Mutational analysis of a nanobody designed against a Buttiauxella exotoxin

The starting design is a 126-residue nanobody that lays its CDR3 loop along a strand of an exotoxin from a Buttiauxella species. No experiment stands behind these structures or binding outcomes; all are predictions.

Target sequence: MSLCKSHLHALFYFFSFSACATTKYIDMNLYGVLIAPPVCTIPGNSIIYVDLGDKILNSRINGLNYLTDFSIPLSCTGSPAGVNMSINGTEASFGNKVLKASKDGLGVRFIRNGASQPINSWFAVDYRQSVALQVAPVREAGSVISGGYFNATATVTLQLP

Starting design: QVQLQESGGGLVQAGGSLTLSCAVSGLASSIILVGWFRQAPGKEREFVAAIIVRPGKTYYTDSVKGRFTISRDNAKNTVFLQMNSLKPEDTAVYYCAATGSKVLFGMDSEGMYSYWGQGTQVTVSS

Predicted starting complex, target first:
């Protein structure tokens, strides 16, 4: 950046007009591409419904039996820096952030990467792959779950940083 | 082997009513979710309504809420779509679809459904 002292000499009024012009014209022709923000979606309405059926034995409800595998596909546009997922629902009154099922004393445990996945908690996911999960029923210690059909409902939310 | 058979389609005047039926046969007791989809000429197939067989919880697309009711006859393994206040834009082929997956997500997504009927034509005249 050069500073002109053109006000020092009356004739150099003339040259001060020319001293500053060229640099600004080069910078005035900006070109850019407007990039839409990344967007990630789950196909469908984001509701997880778990059907535990009517053939679950109380003695076998321990958070490890009756495992059911599923996966949550993601569809992203752009290149998000990261994606977080949360499984949301009503927490059972027992356990460590397990989903409340249709009967008191009954819950659903989520499992990710071989470890318990708390509900209502964010975790990082690889958006280029479906999120692999398992569910299993769990019961409150000392409870006896009466017969009938058992189910649970949760929702899935995504967050981009 | 699960099979789905739709019936009850036809021609009806705008403002009229029609009831579609979906009979589920084969391994019907294994079915957890039954849904209705529709495809208008020149358009993609779209979700209409679904029912989770137990406990009978229902879901609807916004354009049919309050006009359409999905229900199930427990004794006959038959799912119904009661369509009231029909409009010309409801004209489509209606498909019944089902799945026995124990974990359901994206109930308005075609990919959730493993079994499909052949469709029944509904035509609403103005």
């Amino acid at each position: 950046m050069s500073l002109c002292k053109s006000h020092l000499h009356a004739l150099f009024y003339f040259f001060s007009f020319s001293a500053c012009a060229t640099t600004k014209y080069i910078d005035m022709n900006l070109y850019g591409v407007l990039i839409a923000p990344p967007v990630c979606t789950i196909p469908g309405n984001s509701i997880i419904y778990v059907d535990l059926g009517d053939k679950i034995l109380n003695s076998r409800i321990n958070g490890l039996n009756y495992l059911t595998d599923f996966s949550i596909p993601l569809s992203c546009t752009g290149s998000p820096a990261g994606v977080n997922m949360s499984i949301n629902g009503t927490e059972a009154s027992f356990g460590n952030k397990v989903l409340k099922a249709s009967k008191d004393g009954l819950g659903v445990r989520f499992i990710r990467n071989g470890a318990s996945q708390p509900i209502n908690s964010w975790f990082a996911v690889d958006y280029r792959q479906s999120v692999a999960l398992q569910v299993a029923p769990v019961r409150e210690a000392g409870s006896v779950i009466s017969g009938g059909y058992f189910n649970a409902t949760a929702t899935v939310t995504l967050q981009l940083p | 082997q699960v099979q789905l058979q739709e019936s009850g389609g036809g021609l009806v005047q705008a403002g009229g009513s029609l009831t579609l039926s979906c009979a589920v046969s084969g391994l019907a007791s294994s079915i957890i979710l039954v849904g209705w989809f529709r495809q208008a000429p020149g358009k993609e197939r779209e979700f209409v309504a679904a029912i989770i067989v137990r406990p009978g919880k229902t879901y609807y697309t916004d354009s049919v809420k309050g006009r359409f009711t999905i229900s199930r006859d427990n004794a006959k393994n038959t799912v119904f779509l009661q369509m009231n206040s029909l409009k010309p834009e409801d004209t489509a082929v209606y498909y019944c679809a089902a799945t026995g997956s124990k974990v359901l997500f994206g109930m308005d997504s075609e990919g959730m459904y493993s079994y499909w009927g052949q469709g029944t034509q509904v035509t609403v005249s103005s």

Numbering runs sequentially along each chain, not by an antibody scheme. In the binder, K102 and L104 pair backbone to backbone with target D51 and Y49, while V103 and F105 cover a largely hydrophobic patch that includes target I48, F70 and I72. CDR2 rests against target I47, Y49 and Y149, with binder R54 forming a salt bridge to target D51, which CDR1 also touches. Each round mutates the best design so far, and only improvements are carried forward.

Round 1. D108N removes the charge from a CDR3 residue that lies against target loop residues G44 and N45 and hydrogen bonds to the N45 backbone. Relative to the starting design, it is predicted to be about neutral for binding, and it is not kept. Asparagine makes the same contacts, suggesting that they do not need a negative charge.

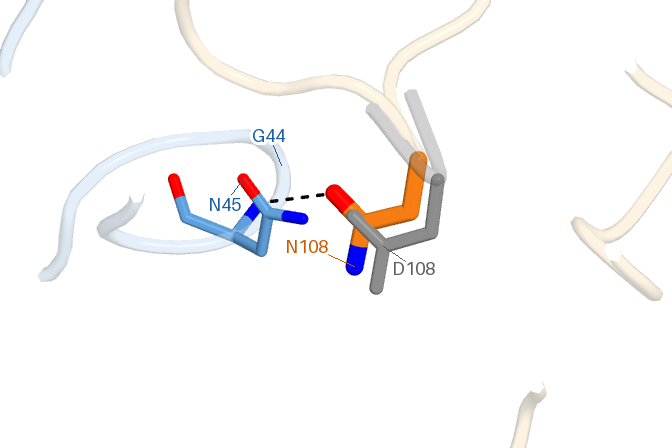
D108N beside target G44 and N45, with the old side chain gray, the new one orange and target residues blue. Only one of the repeated predictions is pictured each time, with dashes for its possible hydrogen bonds; a bond that most other predictions lack is treated as absent in the text.

Round 2. G106V adds a side chain where CDR3 only grazes target P43, G44, N45 and I47. The model returns impaired binding. Valine does reach target P43 and P73, but this apparently fails to compensate for losing the small size or backbone freedom of glycine.

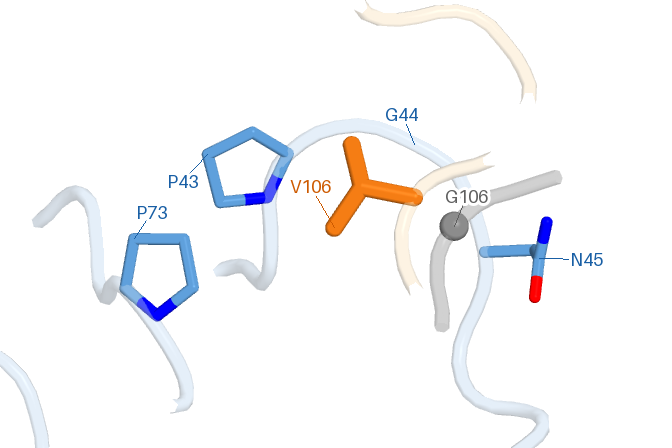
G106V with target P43, G44, N45 and P73.

Round 3. Y59R/F105W replaces a CDR2 tyrosine resting on target I47 and enlarges the ring that meets target I48, I72 and P73. The computed call is that binding is sharply down. The binder can no longer be placed reliably, and either a lost aromatic contact or excess bulk at 105 could be responsible.

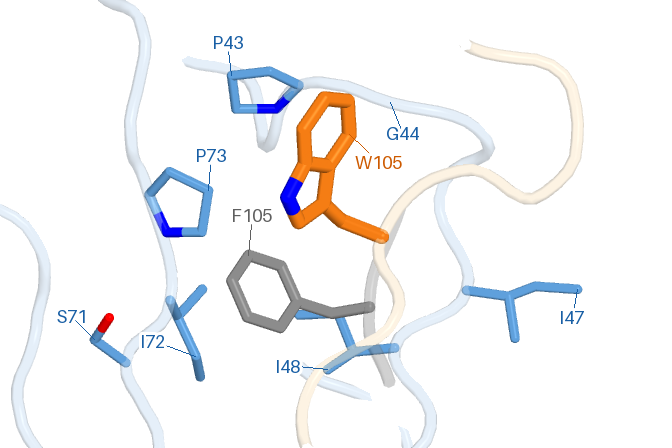
F105W near target I48, I72 and P73.

Round 4. L104V/G106A shortens the leucine lying on target Y49 and adds a methyl group beside the target loop. With this pair, the modelled binder appears to bind far less tightly. No dependable pose emerges. A second unfavorable replacement of G106 suggests that glycine matters, although L104V may share the blame.

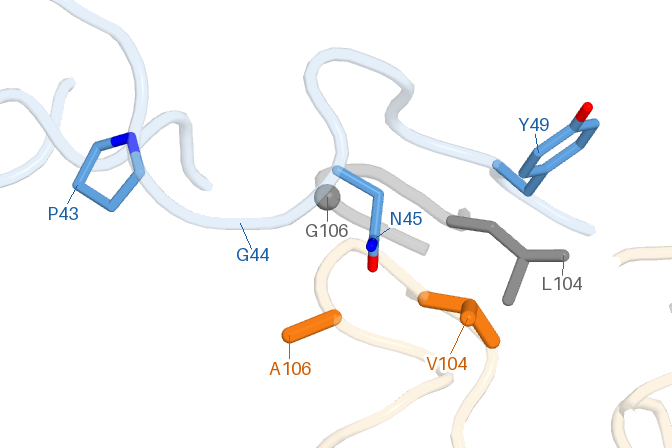
L104V/G106A with target P43, G44, N45 and Y49.

Round 5. Y59W/G106H enlarges the aromatic residue on target I47 and puts a ring where glycine skims the target loop. In predicted binding, this set falls far short of the best design so far, still the starting design. Its placement is uncertain; crowding at 106 is plausible but cannot be separated from the effect of Y59W.

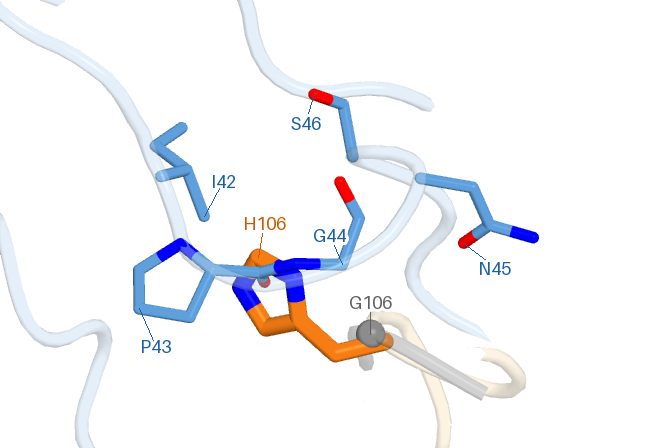
G106H, laid onto the earlier design's pose, with target I42 through S46.

Round 6. F105I exchanges the ring on target I48, I72 and P73 for a smaller, branched side chain. It is predicted to be strongly beneficial for binding and is carried forward. Isoleucine keeps target I48 and I72 and trades P73 for I42. Binder V103 also gains target V50, and binder G106 forms a backbone hydrogen bond with target I47. The smaller residue probably lets CDR3 settle closer and extend its strand pairing.

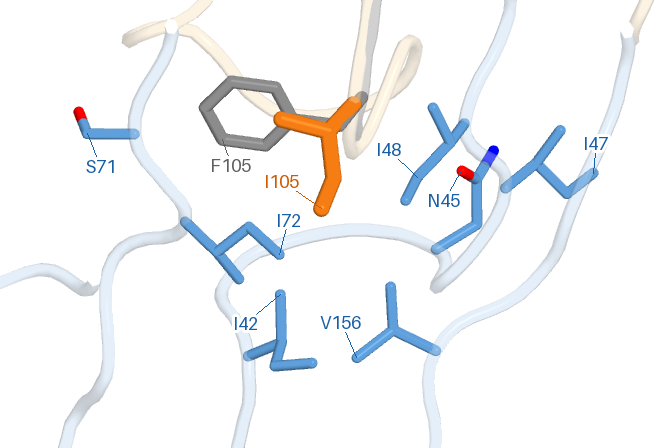
F105I among target I42, I47, I48 and I72.

Round 7. D108K reverses the charge of the residue touching target G44 and N45. The model reports greatly impaired binding, with no trustworthy pose. Since asparagine is tolerated, loss of the negative charge is an unlikely explanation; the length or positive charge of lysine is more suspect.

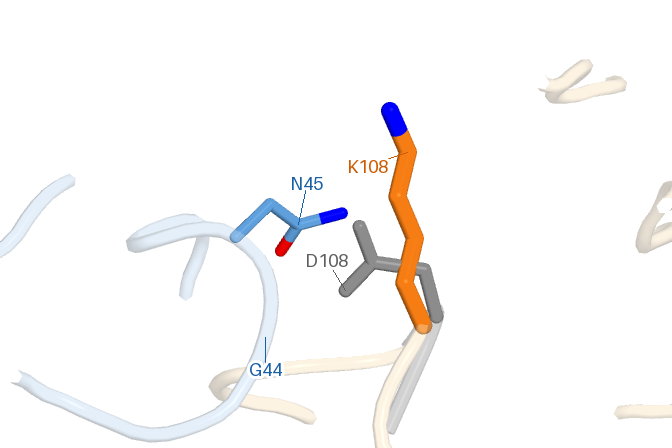
D108K, laid onto the earlier design's pose, with target G44 and N45.

Round 8. L104Y/I105V places a ring against target Y49 and trims the residue contacting target I42, I48 and I72. Here the prediction is a steep drop in binding. Tyrosine retains the Y49 contacts, and valine exchanges target I42 for F70. Further along, binder M107 loses target I47, and the hydrogen bond of binder D108 slips from target N45 to G44. This end of CDR3 may be loosened, though neither mutation is tested alone.

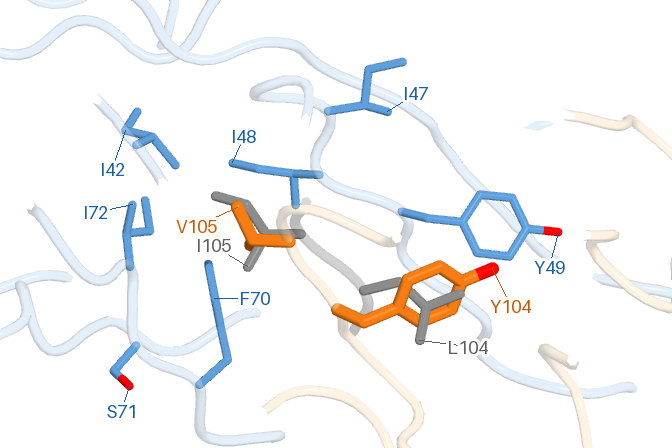
L104Y/I105V with target I42, I48, Y49, F70 and I72.

Round 9. V103F/I105W enlarges two CDR3 residues, the first on target V50, T68 and F70, the second on target I42, I48 and I72. So modified, the binder is expected to bind much more weakly. Its position is unresolved, but two large rings could plausibly hold the backbone away from the target strand.

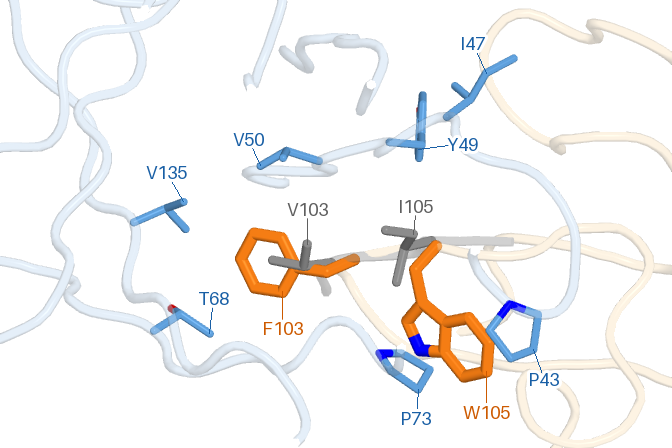
V103F/I105W near target I47, V50, T68 and P73.

Round 10. M107R/D108N introduces a charge against target I47 and removes one beside target G44 and N45. The pair heavily underperforms the best design so far in computed binding and yields no reliable pose. D108N alone is about neutral in round 1, albeit before F105I, so suspicion falls on arginine, a poor partner for a hydrophobic isoleucine.

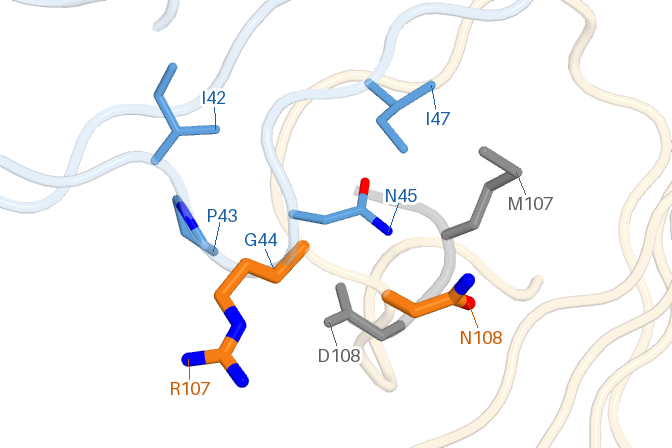
M107R/D108N, laid onto the earlier design's pose, with target G44, N45 and I47.

Round 11. K102W/L104I alters the two residues whose backbones pair with target D51 and Y49. The combination is predicted to be highly detrimental to binding. Without a credible pose, contacts cannot explain the loss, although added bulk at 102 or branching near the backbone at 104 might disturb the pairing.

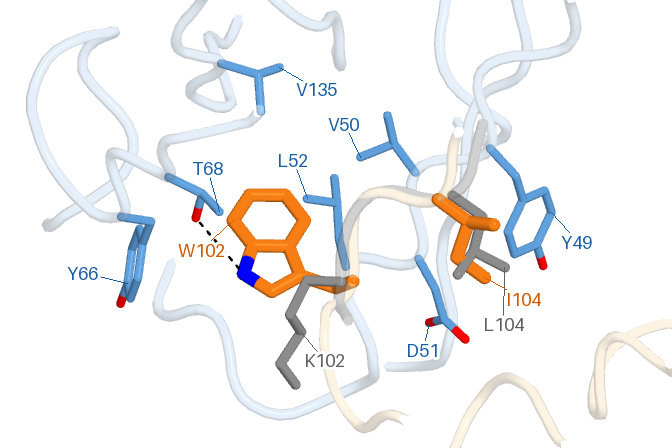
K102W/L104I with target Y49, V50, D51 and Y66.

Round 12. I105F/S109T restores phenylalanine where isoleucine meets target I42, I48 and I72, and adds a methyl group to a CDR3 serine on target P43. Model output indicates impaired binding. Threonine stays on P43, and the ring spreads onto target S46, I47, P73 and V156, yet the backbone bond between binder G106 and target I47 disappears. Together with round 6, this suggests that strand pairing is worth more than broader side-chain contact.

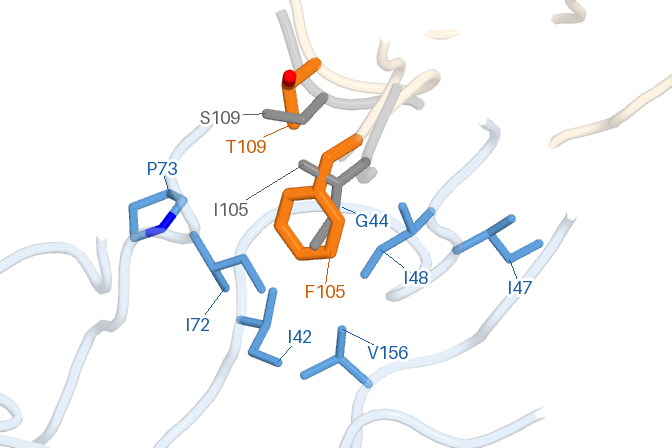
I105F/S109T with target I42, I47, I48, P73 and V156.

Round 13. R54K/P55V changes CDR2, where arginine now touches target Y149 and makes a backbone hydrogen bond with target Y49, which proline only brushes. The computed verdict is that binding is up, and both mutations are kept. The hydrogen bond is lost, but both new residues lie against target Y149. Better coverage of that ring may explain the gain, which cannot be assigned to either mutation alone.

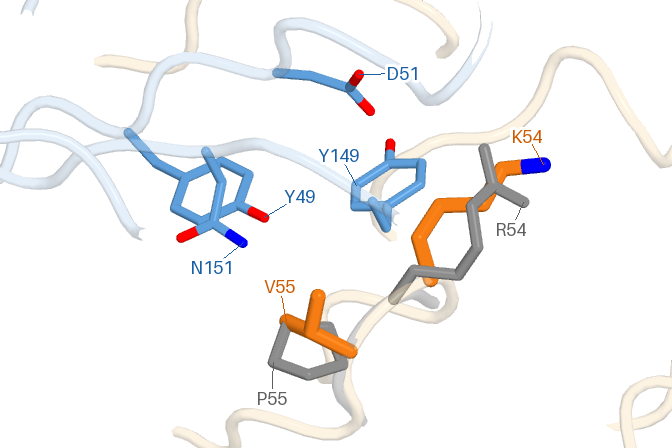
R54K/P55V with target Y49, D51, Y149 and N151.

Round 14. L104S/I105N substitutes polar residues for the leucine on target Y49 and the isoleucine now on target I42, S46 and I48. With these, the binder appears in the model to hold the target far less tightly. No pose is well defined, probably because polar side chains are ill suited to covering this hydrophobic surface.

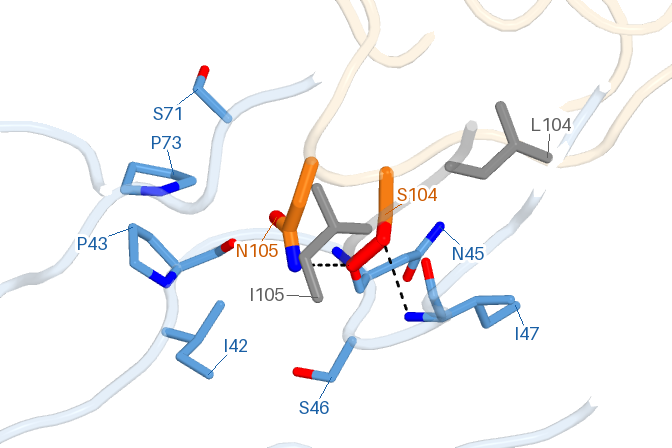
L104S/I105N near target I42, S46, I47 and P73.

Round 15. G106F adds a ring to the residue whose backbone pairs with target I47. Relative to the best design so far, it is expected to be very harmful to binding. Phenylalanine reaches target I42, P43, G44, I72 and P73, but the pairing with I47 goes. Binder V103 loses target V50, binder I105 loses target I42, and binder M107 gives up a backbone hydrogen bond to target N45 while gaining target Y49. The ring seems to wedge CDR3 out of position.

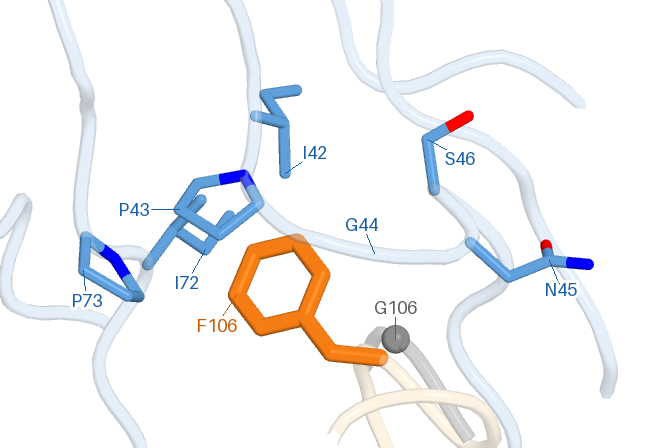
G106F with target I42, P43, G44, I72 and P73.

Round 16. I105V/D108F shortens the residue on target I42, S46 and I48 and replaces the aspartate hydrogen bonded to target N45. The model returns improved binding, and both mutations are adopted. Valine contacts target I48, F70 and I72, while phenylalanine lies on target G44 and N45 without the hydrogen bond. A flat ring may suit the exposed loop backbone, though its contribution is not isolated. Valine's acceptance here also points to L104Y as the likelier liability in round 8.

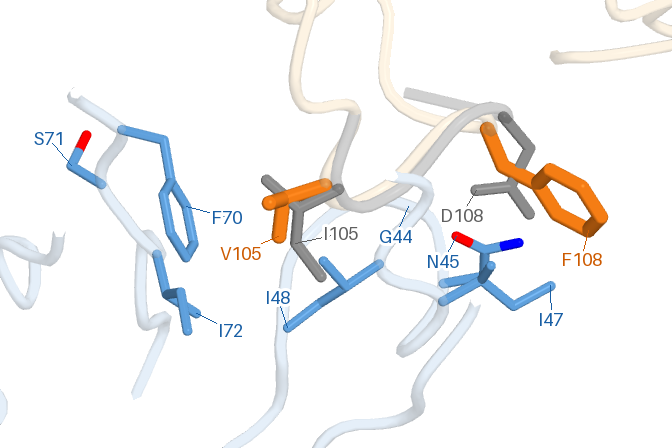
I105V/D108F with target G44, N45, I48, F70 and I72.

Round 17. K54R/V105Q returns arginine to the position on target Y149 and puts an amide where valine meets target I48, F70 and I72. In predicted binding, this set stands far below the best design so far, and its placement is unreliable. Earlier designs sit on the target with binder R54, so polar glutamine in the hydrophobic patch is the more probable cause.

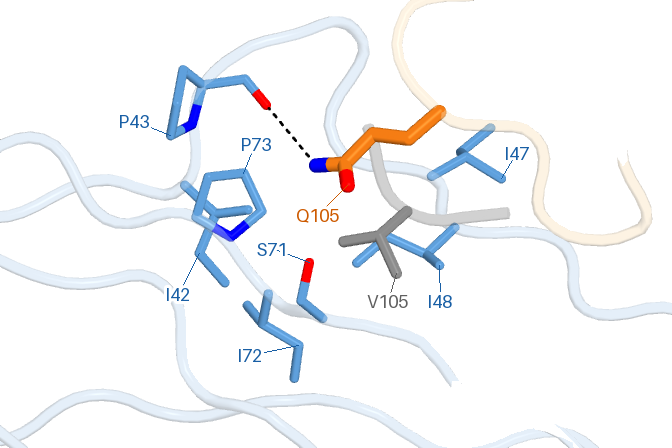
V105Q near target I42, I48, I72 and P73.

The best design overall comes from round 16. It carries R54K/P55V/F105V/D108F, has a confidently modelled interface, and is predicted to bind far better than the starting design.

Final design: QVQLQESGGGLVQAGGSLTLSCAVSGLASSIILVGWFRQAPGKEREFVAAIIVKVGKTYYTDSVKGRFTISRDNAKNTVFLQMNSLKPEDTAVYYCAATGSKVLVGMFSEGMYSYWGQGTQVTVSS

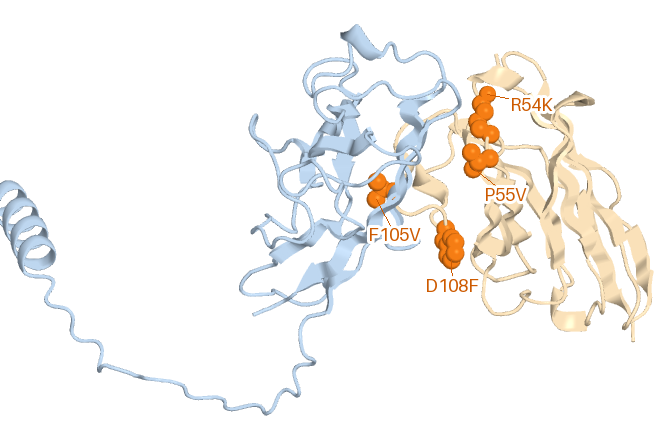
The final complex, with the target pale blue, the binder pale orange and side chains that differ from the start as orange spheres.

The predictions favor a binder whose CDR3 runs as an extra strand along the target, with the backbones of binder 102, 104 and 106 paired to target D51, Y49 and I47. Compact hydrophobic side chains suit this arrangement: valine at 103 on target V50, T68 and F70, leucine at 104 on target Y49, and isoleucine or valine at 105 on the patch around target I48. Glycine is favored at 106, where every variant tried fares worse. Methionine at 107 covers target I47, and position 108 accepts aspartate, asparagine or phenylalanine against the target loop. In CDR2, I52 and Y59 rest on target Y49 and I47, while K54 and V55 are favored as a pair on target Y149.

The predictions disfavor a side chain at 106, aromatic or polar residues at 105 and lysine at 108. Bulk at 103, replacement of L104 and arginine at 107 also look unfavorable, although they are tested only alongside other mutations. On this target, extra side-chain contact appears not to pay when it costs backbone pairing.